The target is the Integrase SAM-like N-terminal domain-containing protein from Pseudoalteromonas.

Target sequence: MKSPFLLMLQEQMYLRRYAKRTIEAYLKWTAAFIRFNYMQHPTTMGDREVELSLNHLVNEQNVAQGTQAQALHALCFLYKEVLKKPLSLRLNFTKNQRPRKLPVVLTDGFL

Starting binder sequence: SREELAKIQDLLEQPGFYKPVKELIKAKTIEKKIKILKKMKKDYKKALKKVNKNAKKMPPDKLMIEQIAIKLNLSGIDALLSSLEKKLAQ

This is the structural model for those sequences.
Amino acid sequence: MKSPFLLMLQEQMYLRRYAKRTIEAYLKWTAAFIRFNYMQHPTTMGDREVELSLNHLVNEQNVAQGTQAQALHALCFLYKEVLKKPLSLRLNFTKNQRPRKLPVVLTDGFL
Amino acid sequence: SREELAKIQDLLEQPGFYKPVKELIKAKTIEKKIKILKKMKKDYKKALKKVNKNAKKMPPDKLMIEQIAIKLNLSGIDALLSSLEKKLAQ
């Protein structure tokens, strides 16, 4: 861990007793979200940027619904527990309703 | 993909600050952690000033990426300091 920002996120999840694998996944999704939105600080982003990022995962990367849900949960944690600016319950994004086997076959070299 | 996620994490990690982050994790007292964070804050502020002085010599997209990465890490340091100073007062 070489980033104080990522260390801060890790500490917040440790304080809430999150599992190690969950912490690692949430750090990765948070970093991916920031990069996707051209390195903007999360406090300047919100529902719209989250919707765009989740739509991108399905429309451009064809990720499984379970993977998209993990990304959503990571971003909900970031905004609710860390930034104290909860995301809307009415987020509008495309959900991938196809079976998991199809996304596994199609995910080689994407993301 | 996993490779893209690793590259994204690298954008926020700056090799020149690896040692202070390791020292921060190893520190056993709140007071020592605060001391390390205050030094890190000074060093990141110096890094930002250096980037801003060289701004005209840099491509605009590279300049913006470096500035935002430093500012994100400074905000993380401030949040960690705030949390630790609150614990010390308790």
């Amino acid at each position: 861990m070489k980033s104080p920002f990522l260390l801060m996120l890790q500490e917040q999840m440790y304080l809430r007793r999150y599992a190690k694998r969950t912490i690692e996944a949430y750090l990765k999704w948070t970093a991916a979200f920031i990069r996707f939105n051209y390195m903007q600080h999360p406090t300047t982003m919100g529902d719209r940027e989250v919707e765009l990022s989740l739509n991108h995962l399905v429309n451009e990367q064809n990720v499984a619904q379970g993977t998209q849900a993990q990304a959503l949960h990571a971003l909900c944690f970031l905004y609710k527990e860390v930034l104290k600016k909860p995301l809307s319950l009415r987020l509008n994004f495309t959900k991938n309703q196809r079976p998991r086997k199809l996304p596994v076959v199609l995910t080689d070299g994407f993301l | 993909s996993r490779e893209e996620l690793a590259k994204i994490q690298d954008l926020l990690e700056q090799p020149g600050f690896y040692k202070p982050v390791k020292e921060l994790i190893k520190a056993k007292t709140i007071e020592k952690k605060i001391k390390i964070l205050k030094k890190m804050k000074k060093d990141y502020k110096k890094a930002l000033k250096k980037v801003n002085k060289n701004a005209k010599k840099m491509p605009p997209d590279k300049l913006m990426i470096e500035q935002i990465a430093i500012k994100l890490n400074l905000s993380g340091i401030d949040a960690l300091l705030s949390s630790l100073e609150k614990k010390l007062a308790q």

Every structure and change in binding described here is computed, and none has been measured.

True or false: L72K would cost the binder some of its hold on the target? True, predicted binding falls sharply. Leu72, on the binder's fourth helix, nestles among target Phe5, Ile34, His41 and Pro42. With lysine there, no reliable complex emerges, probably because this largely nonpolar patch cannot accommodate a buried charge. The starting design remains the template, the best design so far, on which the next substitution is made.

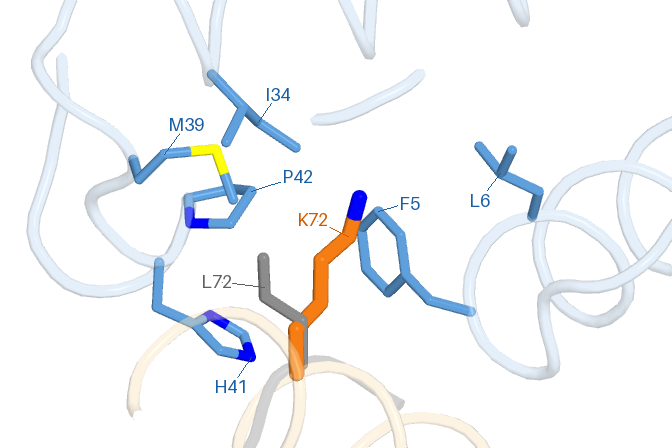
L72K overlaid on the earlier pose, with the old side chain gray, the new one orange, and target residues including Phe5, Ile34, His41 and Pro42 blue. Throughout, dashed lines are the polar contacts of just the one model drawn; the discussion ignores those that don't recur across predictions.

What would you expect A69Q to do to the strength of binding, if anything? It is predicted to weaken it greatly. Ala69, also on the binder's fourth helix, only grazes target Met39, and the glutamine variant cannot be placed with confidence. A light contact need not mean spare room, and a longer, polar side chain may simply not fit. Alanine stays.

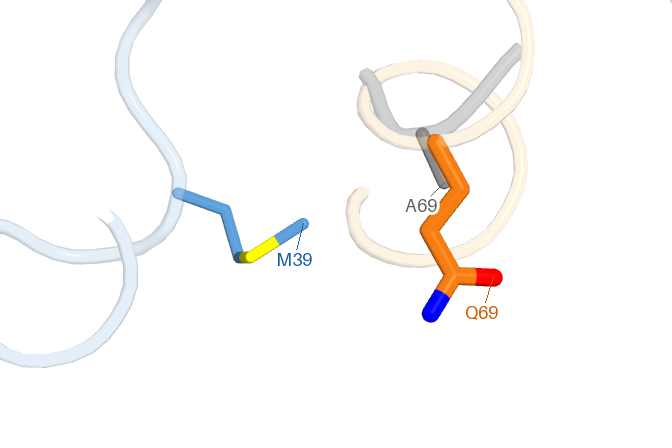
A69Q overlaid on the earlier pose, beside target Met39.

Is E13Y harmful or helpful to the complex? Harmful, according to the prediction. Glu13 lies in a binder loop against target Lys2, while the tyrosine variant finds no dependable binding position. Losing an acid beside a lysine could matter, but there are no new contacts against which to check that idea. The template is unchanged.

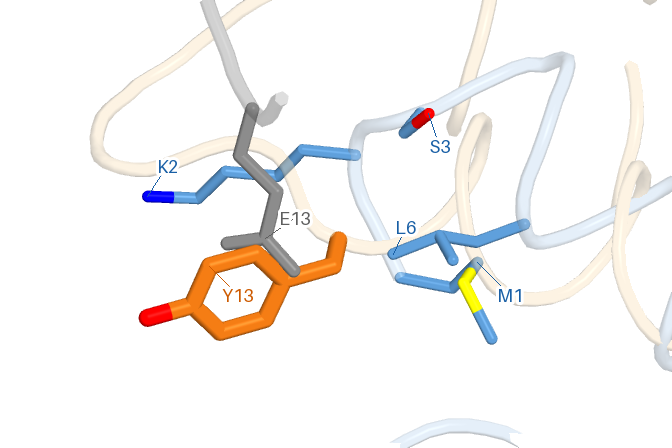
E13Y overlaid on the earlier pose, near target Met1, Lys2, Ser3 and Leu6.

True or false: L24Y would cost the binder some binding? False; predicted binding improves. Leu24, on the binder's second helix, rests against target Leu7. Tyrosine keeps that contact and also reaches target Glu11, packing against it and forming a hydrogen bond. A ring tipped with a hydroxyl seems well suited to a spot where nonpolar surface borders an acid. L24Y joins the template.

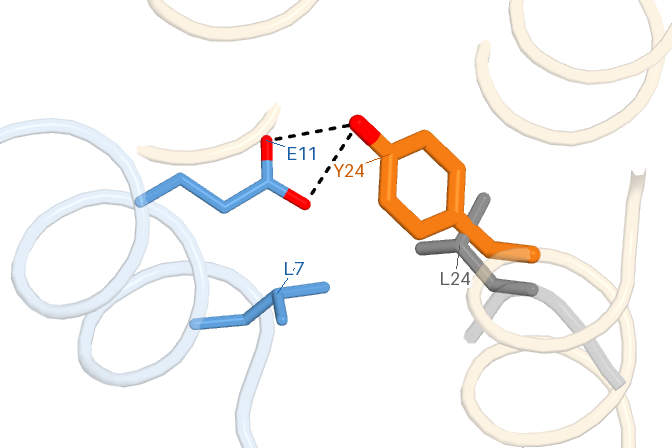
L24Y with target Leu7 and Glu11.

Tell me, what would you expect of N73I? The prediction is much weaker binding. Asn73, on the binder's fourth helix, lies against target Pro4 and hydrogen-bonds to target Ser3 and the backbone of Phe5. Isoleucine's side chain cannot make those bonds, and the variant has no convincing pose. It would probably cover polar groups while leaving them unpaired. Asparagine is kept.

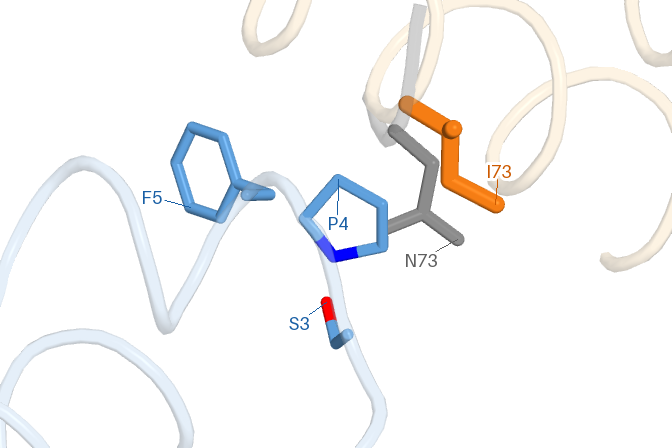
N73I overlaid on the earlier pose, with target Ser3, Pro4 and Phe5.

Does G76Y help the complex or harm it? It does severe harm in the prediction. Gly76, on the binder's fourth helix, just brushes target Pro4, Phe5 and Met8, and with tyrosine no trustworthy arrangement is found. The lack of a side chain may be what lets the helix lie so close to the target. The template keeps glycine.

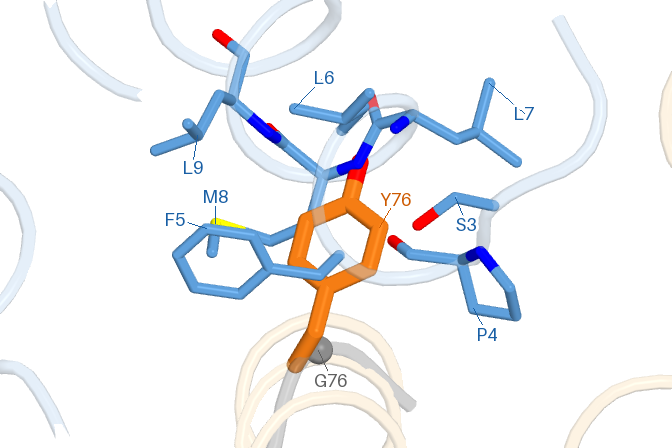
G76Y overlaid on the earlier pose, with the target stretch from Ser3 to Leu9.

True or false: E13Y would cost binding now that the template carries Tyr24? False; predicted binding is about the same. Tyrosine leans on target Lys2 as glutamate does, and binder Asp10 gains a salt bridge to that lysine, perhaps standing in for the missing acid. The substitution is not adopted, but it shows that an outcome can depend on the rest of the binder.

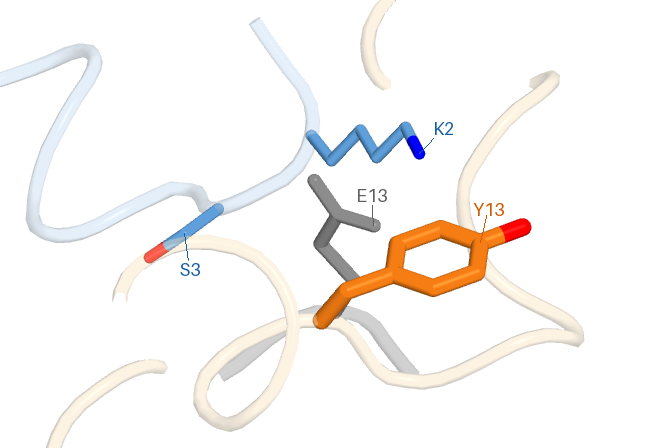
E13Y with target Lys2 and Ser3.

What do you suppose G76L does to binding? It is expected to weaken it greatly. Where glycine makes only glancing contact, leucine presses against target Phe5, Met8, Leu9 and Val82, and the binder shifts. Contacts appear elsewhere, such as binder Leu12 with target Ile34, but binder Tyr24 loses its packing on target Leu7 and its hydrogen bond to Glu11. The added bulk appears to push the binder out of a better position, so Gly76 stays.

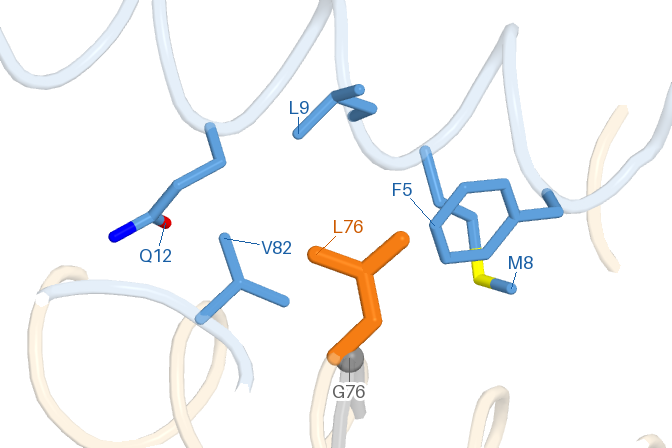
L76 and the original glycine in G76L, with the old binder overlaid on the new pose beside target Phe5, Met8, Leu9 and Val82.

Is I25M harmful or helpful? Neither; it is predicted to be roughly neutral. Ile25, on the binder's second helix, touches target Leu7, and methionine does likewise. This contact seems to accept either a branched or a flexible nonpolar side chain. The template retains isoleucine.

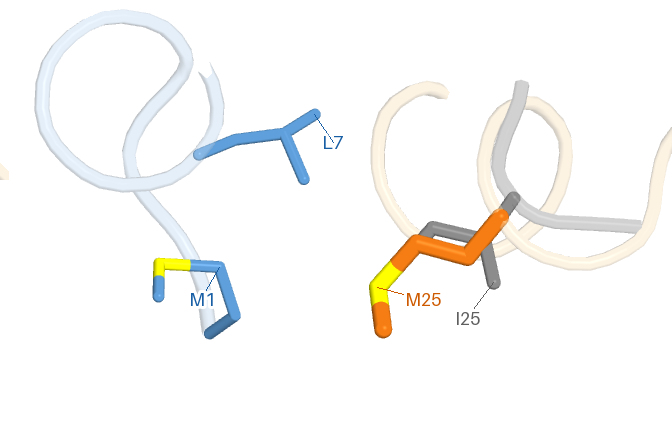
I25M with target Met1 and Leu7.

True or false: E13D would loosen the binder's hold? False; modelled binding is retained. Aspartate preserves the loop's negative charge and its contact with target Lys2, and adds a hydrogen bond to the backbone of target Ser3. That bond brings no clear benefit, possibly because it only replaces one with water. Glu13 remains in the template.

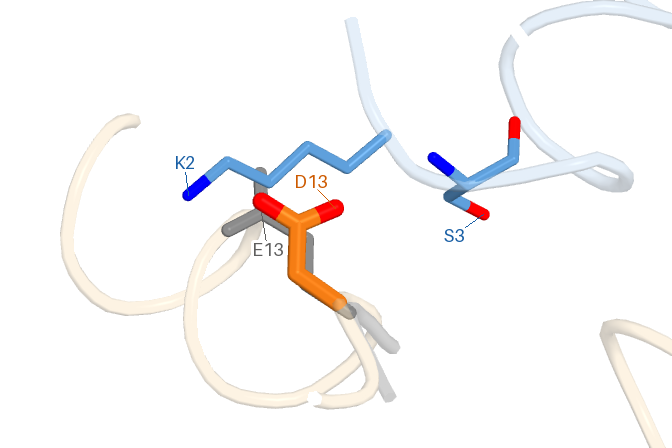
E13D with target Lys2 and Ser3.

How would you expect I8Y to change binding, if at all? It is predicted to strengthen it. Ile8, on the binder's first helix, contacts target Ala31 and Arg35. Tyrosine keeps both, extends to target Lys28, Ala32 and Leu111, and hydrogen-bonds to the backbone of target Asp108. Nearby, binder Glu4 gains a salt bridge to target Lys28, while binder Leu5 and Gln9 meet target Leu27 and Leu6, respectively. The larger ring apparently covers surface beyond isoleucine's reach. I8Y is carried forward alongside L24Y.

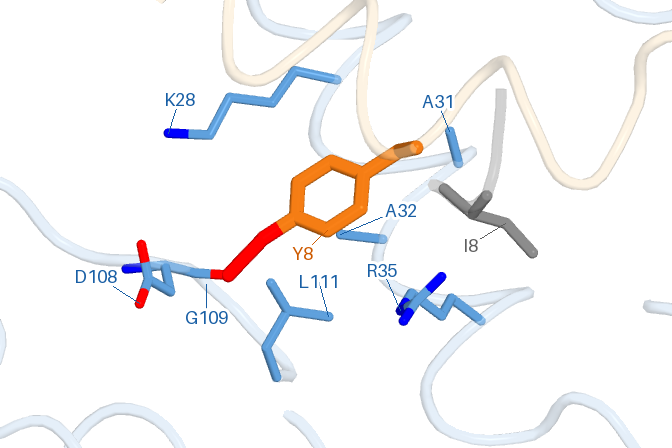
I8Y with target Lys28, Ala31, Ala32, Arg35, Asp108 and Leu111.

Would E13R harm the complex or help it? It harms predicted binding. Arginine still touches target Lys2, but puts a positive charge beside it, which may be less welcome than an acid. Elsewhere, binder Asp10 forms a salt bridge with that lysine and binder Leu12 reaches target Phe5, while binder Ser75 loses its hydrogen bond to target His41. Either the charge or the lost bond could contribute, and the substitution is left out.

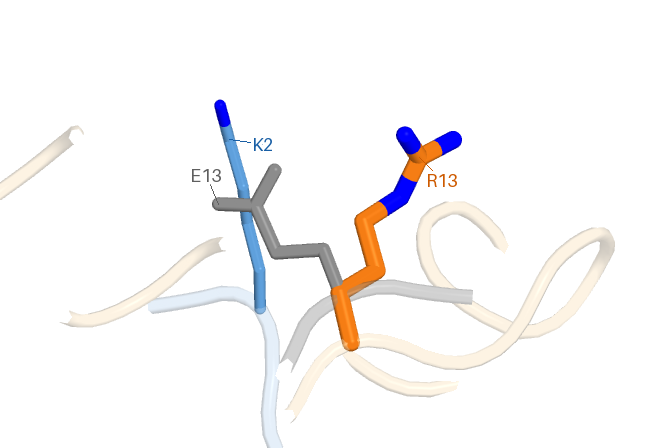
E13R with target Lys2.

True or false: G76L would cost binding on a template with both Tyr8 and Tyr24? True, and the predicted loss is again large. Leucine once more meets target Phe5, Met8, Leu9 and Val82, and the binder moves. Binder Tyr18 and Val21 pick up contacts, but binder Tyr8 parts from target Lys28, and binder Gln9 from target Leu6. As with tyrosine at this position, crowding is the likely cause. Glycine is retained.

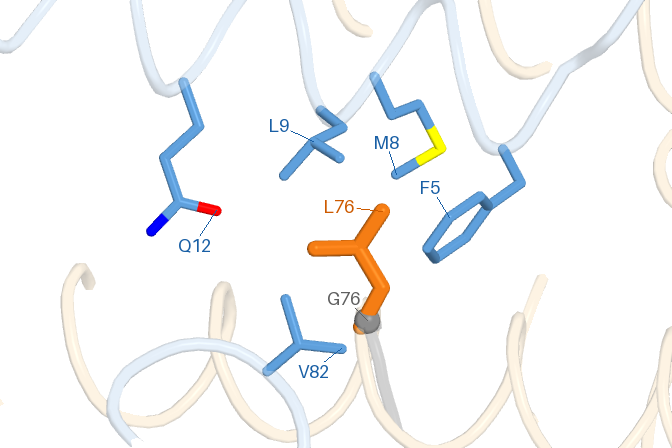
G76L, with the old binder overlaid on the new pose, near target Phe5, Met8, Leu9, Gln12 and Val82.

What would you expect I68N to do to the strength of binding? It strengthens predicted binding greatly. Ile68, on the binder's fourth helix, lies against target Met39. Asparagine preserves that contact and adds a hydrogen bond to the backbone of target Tyr38, suggesting that this target loop suits a polar partner.

The binder also settles differently. Its Leu12 gains contact with target Ser3, Ala31 and Met39, and its Arg2 no longer sits near the like charge of target Lys20. In exchange, binder Glu4 loses its salt bridge to target Lys28, and binder Leu5 leaves target Leu27. The gain may reflect this repositioning as well as the new bond. I68N enters the template.

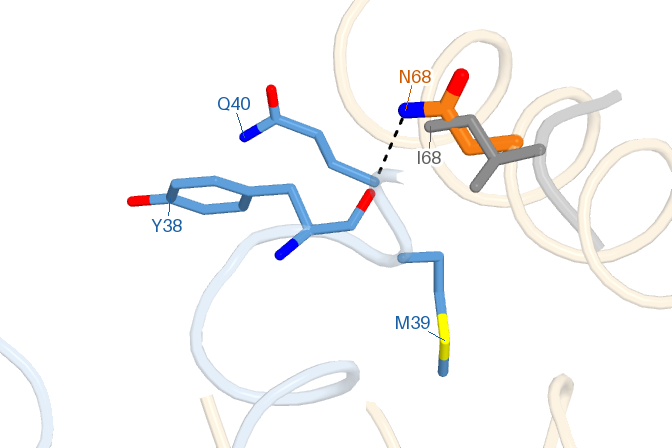
I68N with target Tyr38, Met39 and Gln40.

Is Y18E harmful or helpful to the complex? Neither; computed binding hardly changes. Tyr18, on the binder's second helix, rests on target Lys2. Glutamate keeps the contact but forms no salt bridge despite its opposite charge, and binder Leu12 loses touch with target Ser3. The ring seems dispensable here, though the template keeps it.

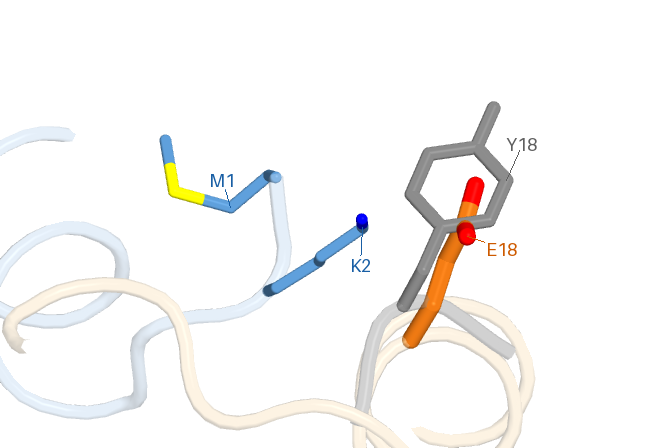
Y18E with target Met1 and Lys2.

True or false: Y18T would cost the binder some binding? False; predicted binding holds about level. The smaller threonine still reaches target Lys2, while binder Met64 gains contact with target Tyr38 and binder Leu12 again parts from target Ser3. Since tyrosine, glutamate and threonine fare alike, this position appears tolerant. The template stays as it is.

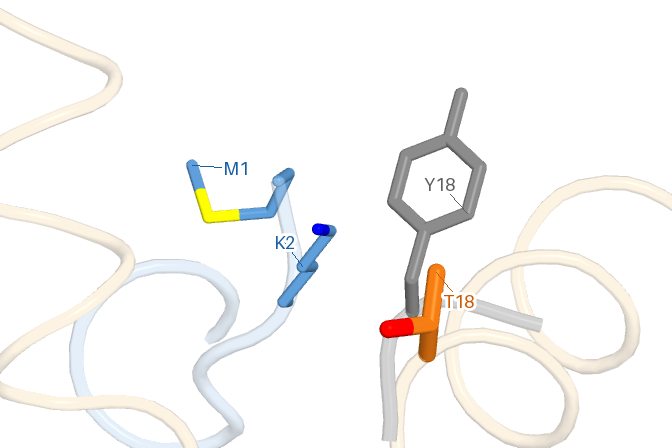
Y18T with target Met1 and Lys2.

The best design overall carries I8Y, L24Y and I68N, and is predicted to bind far better than the starting design, in a confidently modelled complex.

Final binder sequence: SREELAKYQDLLEQPGFYKPVKEYIKAKTIEKKIKILKKMKKDYKKALKKVNKNAKKMPPDKLMIEQNAIKLNLSGIDALLSSLEKKLAQ

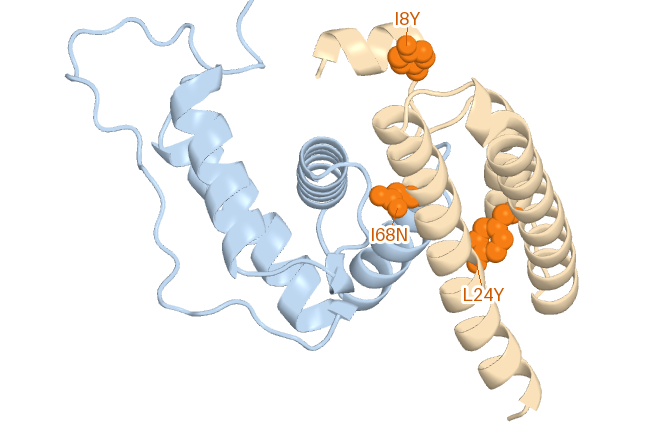
The whole final complex, with the target pale blue, the binder pale orange, and the side chains changed by I8Y, L24Y and I68N as orange spheres.

So what does this target want from a binder? The predictions favor a closely fitting fourth helix, with nonpolar Leu72 against target Phe5, Ile34 and His41, and small residues at binder positions 69 and 76. They favor polar side chains where the target offers its backbone: binder Asn73 bonds to target Phe5 as well as Ser3, and binder Asn68 to target Tyr38. Around these, binder Val21, Met40, Tyr44 and Ile77 cover target Pro4, although no trial tests them.

On the other helices, the predictions favor tyrosine at binder position 24, spanning target Leu7 and Glu11, and at position 8. Tyr8 helps when introduced but is not among the final pose's contacts, so its lasting contribution is uncertain. Binder position 25 accepts either nonpolar residue tried, position 18 is permissive, and position 13 does most consistently with an acid. The things to avoid in the binder are a positive charge at 72 or 13, added bulk at 69 or 76, and the loss of hydrogen bonding at 73.